# Mutations in a minibinder against pseudouridine synthase

A leucine stands out on a helix of the target, pseudouridine synthase, offering a nonpolar surface in a site rich in arginines. A minibinder of 67 residues is modelled against this site. All structures and binding effects described here come from computation, and none has been measured.

Target sequence: MALERLQKLIAASGLCSRRHAETLLREGLVRVNGQVASLGAQADPSRDHIAVDGRPLATPPPRLTLLLNKPPGVLCTCGDPRGRPTVLDLLPAAWRQGQGLHPVGRLDAESRGALLISNDGALTLRLTHPRYGHRKTYRVWVEGHPTPDTLRRWRAGVPLDGVVSAPVMVRPMRQSHQATLLEVKMGEGRNRQIRRTAAWLGHPVRDLQRLAIGPLRLGALEEGHWRRVAPETLLPSPADPFDADPFTADPR

Starting binder sequence: STDFTTEEVIEVFIEGYDIPYEEVLRRVYNGEDLLEDDGVSDDFTDKEYEEFNEITKELYIEYMKNR

Structure prediction before any mutation:
Amino acid sequence: MALERLQKLIAASGLCSRRHAETLLREGLVRVNGQVASLGAQADPSRDHIAVDGRPLATPPPRLTLLLNKPPGVLCTCGDPRGRPTVLDLLPAAWRQGQGLHPVGRLDAESRGALLISNDGALTLRLTHPRYGHRKTYRVWVEGHPTPDTLRRWRAGVPLDGVVSAPVMVRPMRQSHQATLLEVKMGEGRNRQIRRTAAWLGHPVRDLQRLAIGPLRLGALEEGHWRRVAPETLLPSPADPFDADPFTADPR
Amino acid sequence: STDFTTEEVIEVFIEGYDIPYEEVLRRVYNGEDLLEDDGVSDDFTDKEYEEFNEITKELYIEYMKNR
């Protein structure tokens, strides 16, 4: 019904990125109704025949949003030039390409836990927005036994690269002989903030697992497995009990 | 479609995907994807896409002048 730029239609089909589609147009590889189309040309897919390199343009794939329980040692990227395992390798083969699936945000290769994967760019922007994104809940094993004063300093923020971090929630949960299990709740953090903060305080991270992204928790989802999620469950709501913070600044 | 400013979109790539500011600007200036299979910008309206590219390229030019 509506005219759209060809590069956008090509990207929506799952064939390639919008920027790559612009290259295909410059190279004369895109045809509309049998005629080579230029960059900036528009088409209506309900009325026009669009072909790329001789192949009819596929209909856009359905929107998918997945929660993955990411194992350690898997890269949070769509592809790796060295061929190292990525989060997409954990999906059915049919979903690894042509569906537009990408990680929503990031999780370090050595970290475990909750990661969203989606082909919905607008959702991705909303969920990773620096001011409107969800708070995340982490389960963190650190070396040694942080004192209550050390945890207070963590909560208040430590200097990383000369800038004091925003306040976070930190709660001790359990101790073993030479380690402590902490629960950490924070919004978007700086690069490797939990690991760097823990190291700065003298209690390096041994294991880091993201348990939740806002209201979305791993639950019974096994490591290396995924499930579909409804995107509307990821949007903030004034009445959402998760937005009521069960953690306080008080020491536990 | 998005209600985000160009600066907010840049912040998504910096904060959400850990890409240095200079590198975000450089990739857009050179017509490179910010992510492999960059699904984030694919859903922009044409106006949003053109504005994002234009402003980001201008930021790169200014960054390189002040380096």
């Amino acid at each position: 019904m509506a005219l759209e730029r060809l590069q956008k239609l090509i990207a929506a089909s799952g064939l390639c990125s919008r920027r790559h589609a612009e290259t295909l147009l410059r190279e004369g590889l895109v045809r509309v109704n049998g005629q080579v189309a230029s960059l900036g040309a528009q088409a209506d897919p309900s009325r026009d025949h669009i072909a790329v390199d001789g192949r009819p343009l596929a209909t856009p794939p359905p929107r998918l949003t997945l929660l993955l329980n990411k194992p350690p040692g898997v890269l949070c990227t769509c592809g790796d030039p060295r061929g190292r395992p990525t989060v997409l390798d954990l999906l059915p083969a049919a979903w690894r390409q042509g569906q537009g699936l990408h990680p929503v945000g990031r999780l370090d290769a050595e970290s475990r836990g909750a990661l969203l994967i989606s082909n919905d760019g607008a959702l991705t922007l909303r969920l990773t927005h620096p001011r409107y994104g969800h708070r995340k809940t982490y389960r963190v094993w650190v070396e040694g036994h942080p004192t209550p004063d050390t945890l207070r300093r963590w909560r208040a923020g430590v200097p990383l690269d000369g800038v004091v971090s925003a306040p976070v929630m930190v709660r001790p949960m359990r101790q073993s002989h030479q380690a402590t299990l902490l629960e950490v709740k924070m919004g978007e953090g700086r690069n490797r903030q939990i690991r760097r903060t823990a190291a700065w305080l003298g209690h390096p991270v041994r294991d880091l697992q993201r348990l939740a992204i806002g209201p979305l928790r791993l639950g019974a989802l096994e490591e290396g497995h995924w499930r579909r999620v409804a995107p509307e469950t990821l949007l903030p709501s004034p009445a959402d009990p998760f937005d009521a913070d069960p953690f306080t600044a008080d020491p536990r | 479609s998005t209600d985000f400013t160009t600066e907010e979109v840049i912040e998504v790539f910096i904060e959400g995907y850990d890409i240095p500011y200079e590198e975000v600007l450089r990739r857009v200036y050179n017509g490179e994807d910010l992510l492999e299979d960059d699904g984030v910008s694919d859903d922009f309206t044409d106006k949003e896409y053109e504005e994002f590219n234009e402003i980001t390229k201008e930021l790169y030019i200014e960054y390189m002048k002040n380096r």

Each variant is made from, and compared with, the parent sequence, meaning the best design so far. Mutated positions always belong to the binder.

## Variant 1: D to Y at position 38

Binder D38, in helix 3, only grazes target S17. With tyrosine here, predicted affinity decreases. The model cannot place the variant with confidence, so no contacts explain the loss.

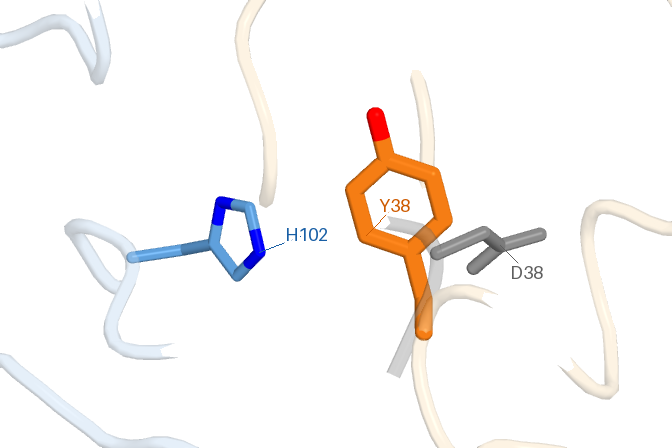
D to Y at position 38 near target H102, with the old side chain gray, the new one orange and the target's residues blue. Here and below, any dashes link polar atoms that lie close in one sampled model; only those that persist from model to model count as bonds in the text.

## Variant 2: E to Y at position 15

Binder E15, in helix 1, hydrogen bonds through its backbone to target R106. Tyrosine is predicted to weaken binding greatly. No reliable complex emerges, though bulk or the loss of negative charge near the arginine may be responsible.

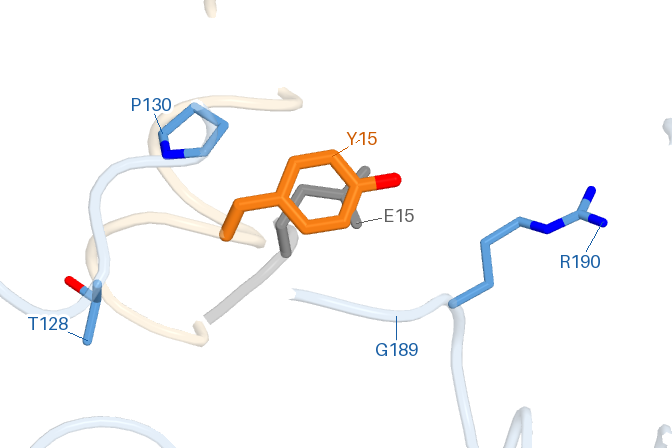
E to Y at position 15, overlaid on the parent's pose beside target T128, P130 and R190.

## Variant 3: F to I at position 4, Y to F at position 49

Binder F4, in a loop, rests on target L125, R126 and H129. Binder Y49, in helix 4, lies against target R18 and E22 and hydrogen bonds to the latter. The variant is far inferior by the score, and its placement is uncertain. Losing either the ring at 4 or the hydroxyl at 49 could account for this.

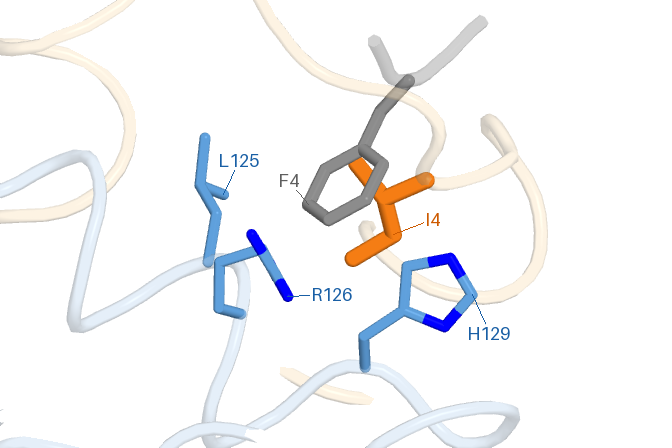
F to I at position 4, with target L125, R126 and H129.

## Variant 4: E to D at position 15, G to N at position 31, D to N at position 42

Binder E15 makes its backbone bond to target R106. In the binder's loops, G31 brushes target R19, while D42 contacts target A11 and bonds to the backbone of R18. By the model, this variant is less likely to bind.

Binder N42 keeps the old contacts and N31 stays peripheral, but D15 loses the bond to target R106. Packing on target P130, V104 and N191 also disappears, suggesting a disturbance around helix 1.

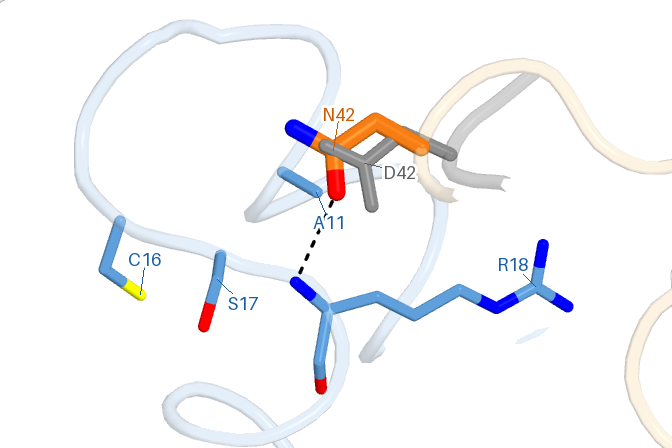
D to N at position 42, with target A11, S17 and R18.

## Variant 5: K to E at position 47

Binder K47, in helix 4, has no lasting contact with the target. Predicted affinity increases with glutamate, and this variant becomes the parent sequence.

Binder E47 makes no lasting contact either. Elsewhere, binder E15, Y17 and E36 gain contacts with target P130, T128 and T77 respectively, while E15 loses its bond to target R106 and Y17 leaves target V104. The benefit may come from long-range attraction to a positively charged site.

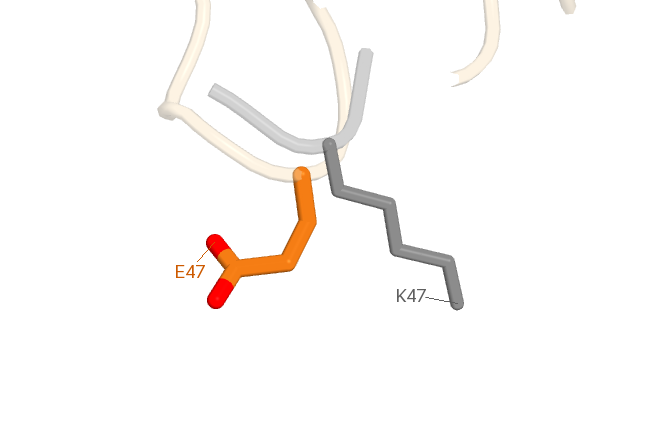
K to E at position 47, with no target residue close enough to draw.

## Variant 6: E to A at position 11, Y to E at position 17, D to N at position 38

In helix 1, binder E11 leans on target P130, and binder Y17 hydrogen bonds to the backbone of target P103 and G105 while lying against G105 and T128. Binder D38 skims target S17. Together the mutations are predicted to weaken binding severely, leaving no trustworthy pose. Position 17 is a plausible cause, since glutamate has neither the ring nor the hydroxyl donor, but its effect is not isolated.

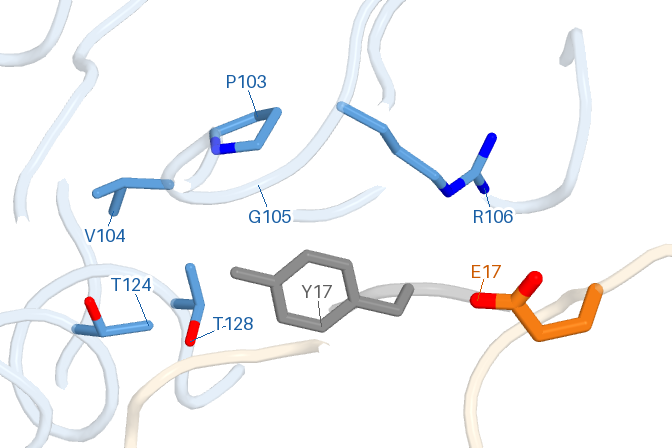
Y to E at position 17, overlaid on the parent's pose beside target P103, G105 and T128.

## Variant 7: G to R at position 16, D to L at position 18, E to Q at position 32

Binder G16, in helix 1, lightly touches target G105, R106, T128 and E188. Binder loop residue D18 forms a salt bridge with target R106 and contacts N191, and the backbone of binder E32 bonds to target R19. Predicted affinity decreases sharply, and the model settles on no clear arrangement. Arginine may be too large for the glycine's space and leucine cannot keep the salt bridge, but their shares of the loss are unknown.

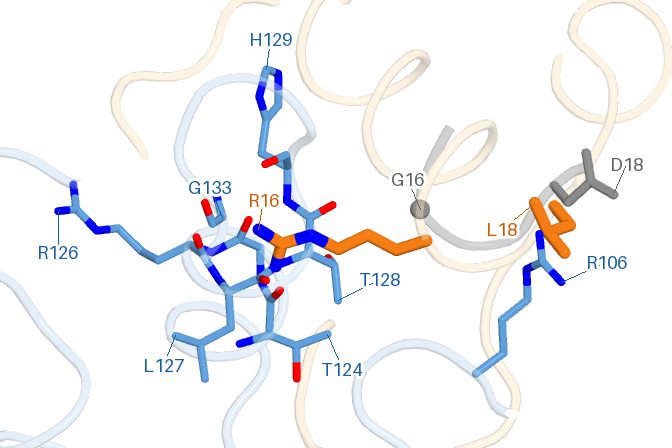
G to R at position 16 and D to L at position 18, overlaid on the parent's pose near target R106, T128 and H129.

## Variant 8: S to Q at position 41, D to E at position 46

Binder S41, in a loop, grazes target R18 and R19. Binder D46, in helix 4, forms a salt bridge with target R18, contacts R5 and sits near the like charge of E4. The model rates this variant much less likely to bind and cannot position it reliably. The longer acid may fit poorly among these charges, although this pair alone cannot show that.

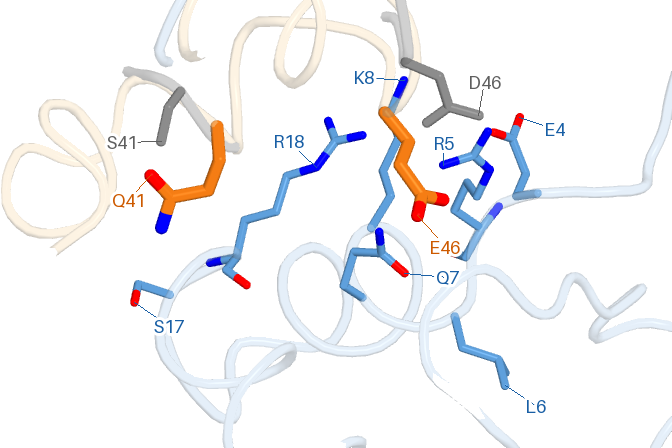
D to E at position 46 and S to Q at position 41, overlaid on the parent's pose near target E4, R5 and R18.

## Variant 9: D to Y at position 38, D to A at position 43

Binder D38 has only its faint contact with target S17. Binder loop residue D43 forms a salt bridge with target R63 and bonds to the backbone of G121 and A122, but lies close to the target's acidic D120. This variant is far superior by the score and becomes the parent sequence.

Binder A43 rests on target A122, binder V40 gains packing on target G121, and binder Y38 just reaches target H102 and T124. Removing a charge beside target D120 plausibly outweighs the lost polar bonds. Tyrosine alone is unfavorable in variant 1, which points toward the alanine, though the parent differs and the mutations may cooperate.

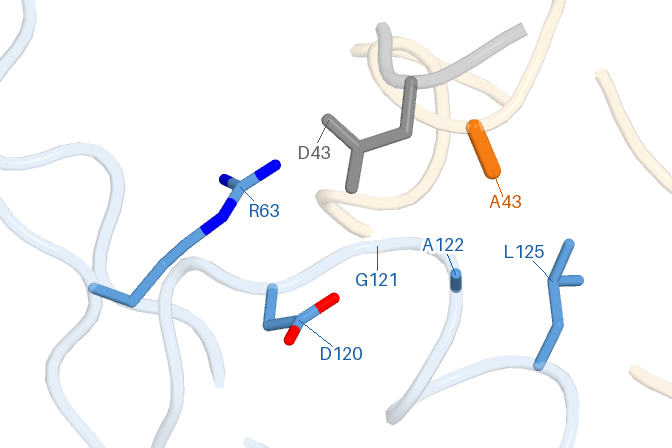
D to A at position 43, with target R63, D120, G121 and A122.

## Variant 10: E to Y at position 15, D to E at position 37, D to N at position 42

Binder E15 now lies on target P130, and binder D37, in helix 3, brushes target H102. Binder D42 has shifted to pair with target R63 and bond to the G121 backbone, close to D120. The combination is predicted to strengthen binding, and all three mutations enter the parent sequence.

Binder Y15 lies on target P130, binder E37 remains marginal, and binder N42 bonds to the backbone of target N119 and G121. An amide may relieve repulsion from target D120, and aromatic rings often suit proline, but neither can be credited alone. Both mutations appear in earlier losing variants, so context seems to matter.

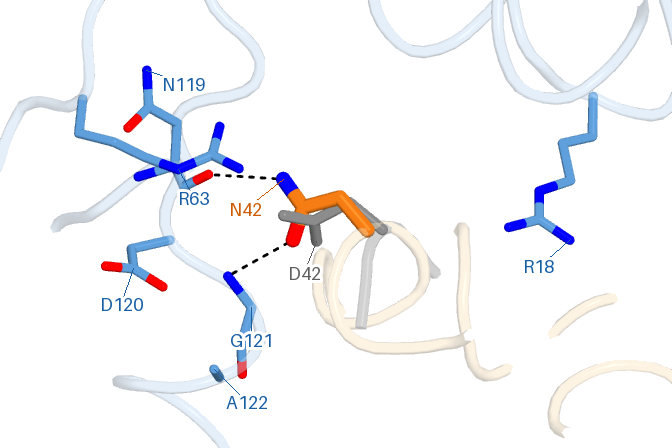
D to N at position 42, with target R63, N119, D120 and G121.

## Variant 11: V to D at position 40

Binder loop residue V40 nestles against target G121, T124 and L125. Aspartate brings a large decrease in predicted affinity. Of those contacts it keeps only L125, and binder D18 loses its salt bridge to target R106. The likely cost is a charge pressed against a largely nonpolar patch.

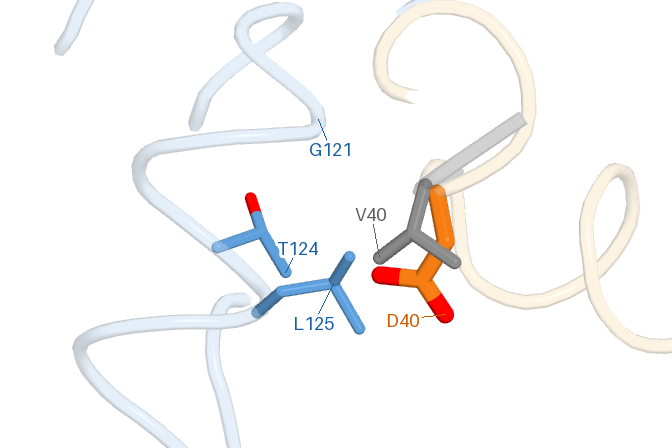
V to D at position 40, with target G121, T124 and L125.

## Variant 12: F to Q at position 4, Y to V at position 17, V to D at position 40

Binder F4 covers target L125, H129 and Y132, binder Y17 bonds to the backbone of target P103 and G105, and binder V40 sits on target G121, T124 and L125. By the score the result is far inferior, with no dependable pose. Aspartate at 40 is very damaging alone, so any added cost of removing the rings cannot be judged.

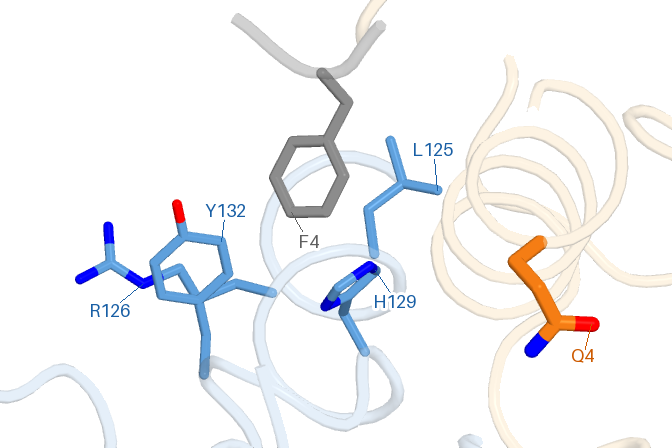
F to Q at position 4, overlaid on the parent's pose beside target L125, H129 and Y132.

## Variant 13: E to N at position 36, F to E at position 44

Binder E36, in helix 3, contacts target S17. Binder loop residue F44 rests on target L125 and bonds through its backbone to target K8. Binding is predicted to weaken greatly.

Binder E44 loses both contacts, the backbone of binder N36 bonds to target H102, and binder V40 and A43 lose their packing on target G121. A charge replacing the ring probably loosens this loop, though position 36 may contribute.

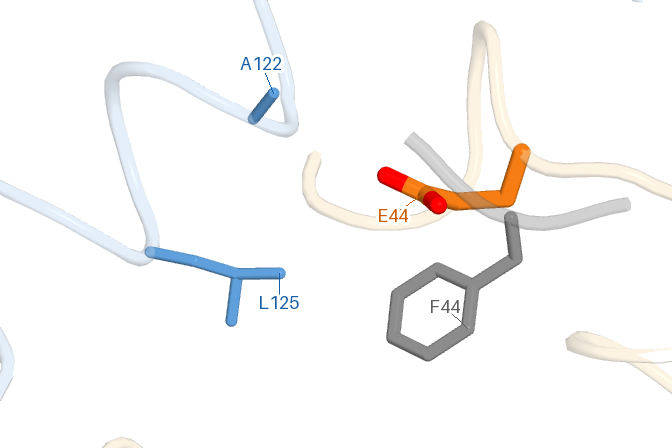
F to E at position 44, with target A122 and L125.

## Variant 14: E to D at position 11, E to L at position 32

Binder E11 lies against target H129 and hydrogen bonds to it, while binder E32 hardly reaches target R19. This variant is much less likely to bind, by the model, and its contacts are unresolved. Aspartate may fall short of the histidine, or leucine may remove a useful charge near the arginine.

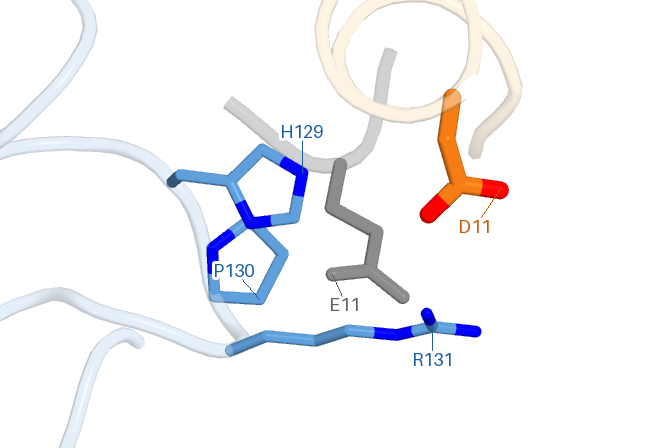
E to D at position 11, with target H129, P130 and R131.

## Variant 15: V to R at position 12

Binder V12, in helix 1, fits against target L125, T128 and H129. Predicted affinity decreases with arginine. It keeps those contacts and adds a bond to the backbone of target L125, but binder E11 loses its hold on target H129. The long, positive side chain may crowd out its neighbor.

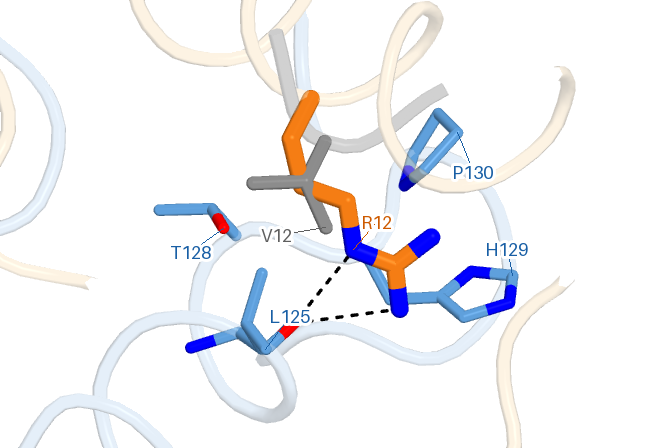
V to R at position 12, with target L125, T128 and H129.

## Variant 16: S to Q at position 41

Binder S41 now hydrogen bonds through its backbone to target R18. Predicted affinity is essentially unchanged with glutamine, and the parent sequence stays. Binder Q41 only skims target A11 and R18, while a new bond from binder E36 to the backbone of target R18 may compensate. This tolerance suggests that position 46 drives the loss in variant 8, although the parents differ.

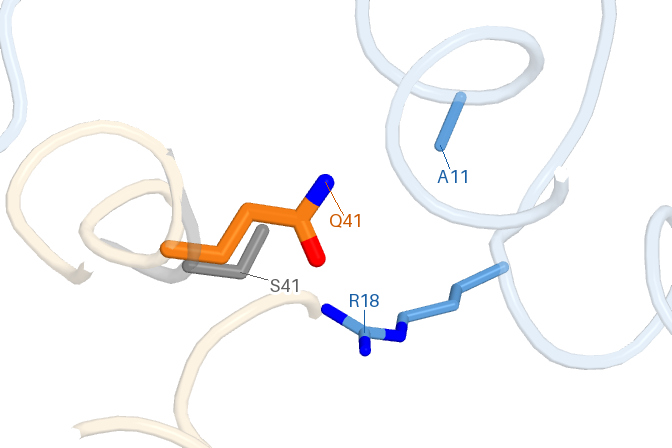
S to Q at position 41, with target A11 and R18.

## The final design and what the target favors

Variant 10 is the best design, far superior to the start by the score. It carries the new binder residues Y15, E37, Y38, N42, A43 and E47, and its interface is predicted with confidence.

Final binder sequence: STDFTTEEVIEVFIYGYDIPYEEVLRRVYNGEDLLEEYGVSNAFTDEEYEEFNEITKELYIEYMKNR

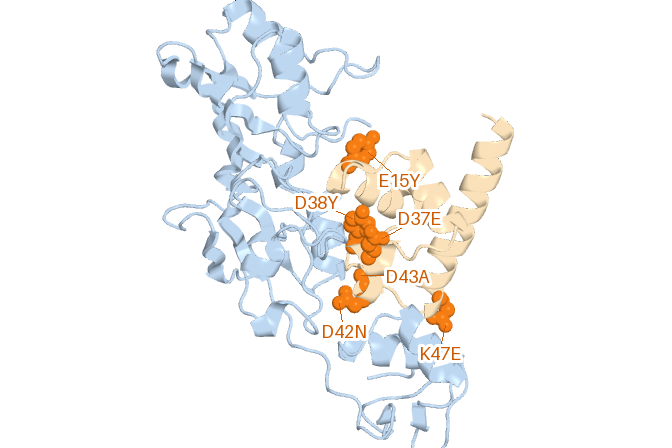
The whole final complex, with the target pale blue, the binder pale orange and side chains that differ from the start as orange spheres.

The predictions favor nonpolar cover around target L125, supplied by binder F4, V12, V40 and F44. The evidence is most direct for the two valines, where a charged replacement alone lowers predicted affinity. Near target D120, the favored design has uncharged side chains, an amide at binder position 42 and a small alanine at 43.

Around this core, the predictions favor keeping binder Y17 against the target backbone, binder E11 at target H129, and binder D18 and D46 paired with target R106 and R18, though these readings rest on combined mutations. Glutamate is preferred to lysine at position 47, position 41 accepts serine or glutamine, and tyrosines at 15 and 38 appear in improved designs only alongside other changes. The features to avoid, by the model, are charges on the leucine patch, acids beside target D120 and possibly bulk at binder position 16.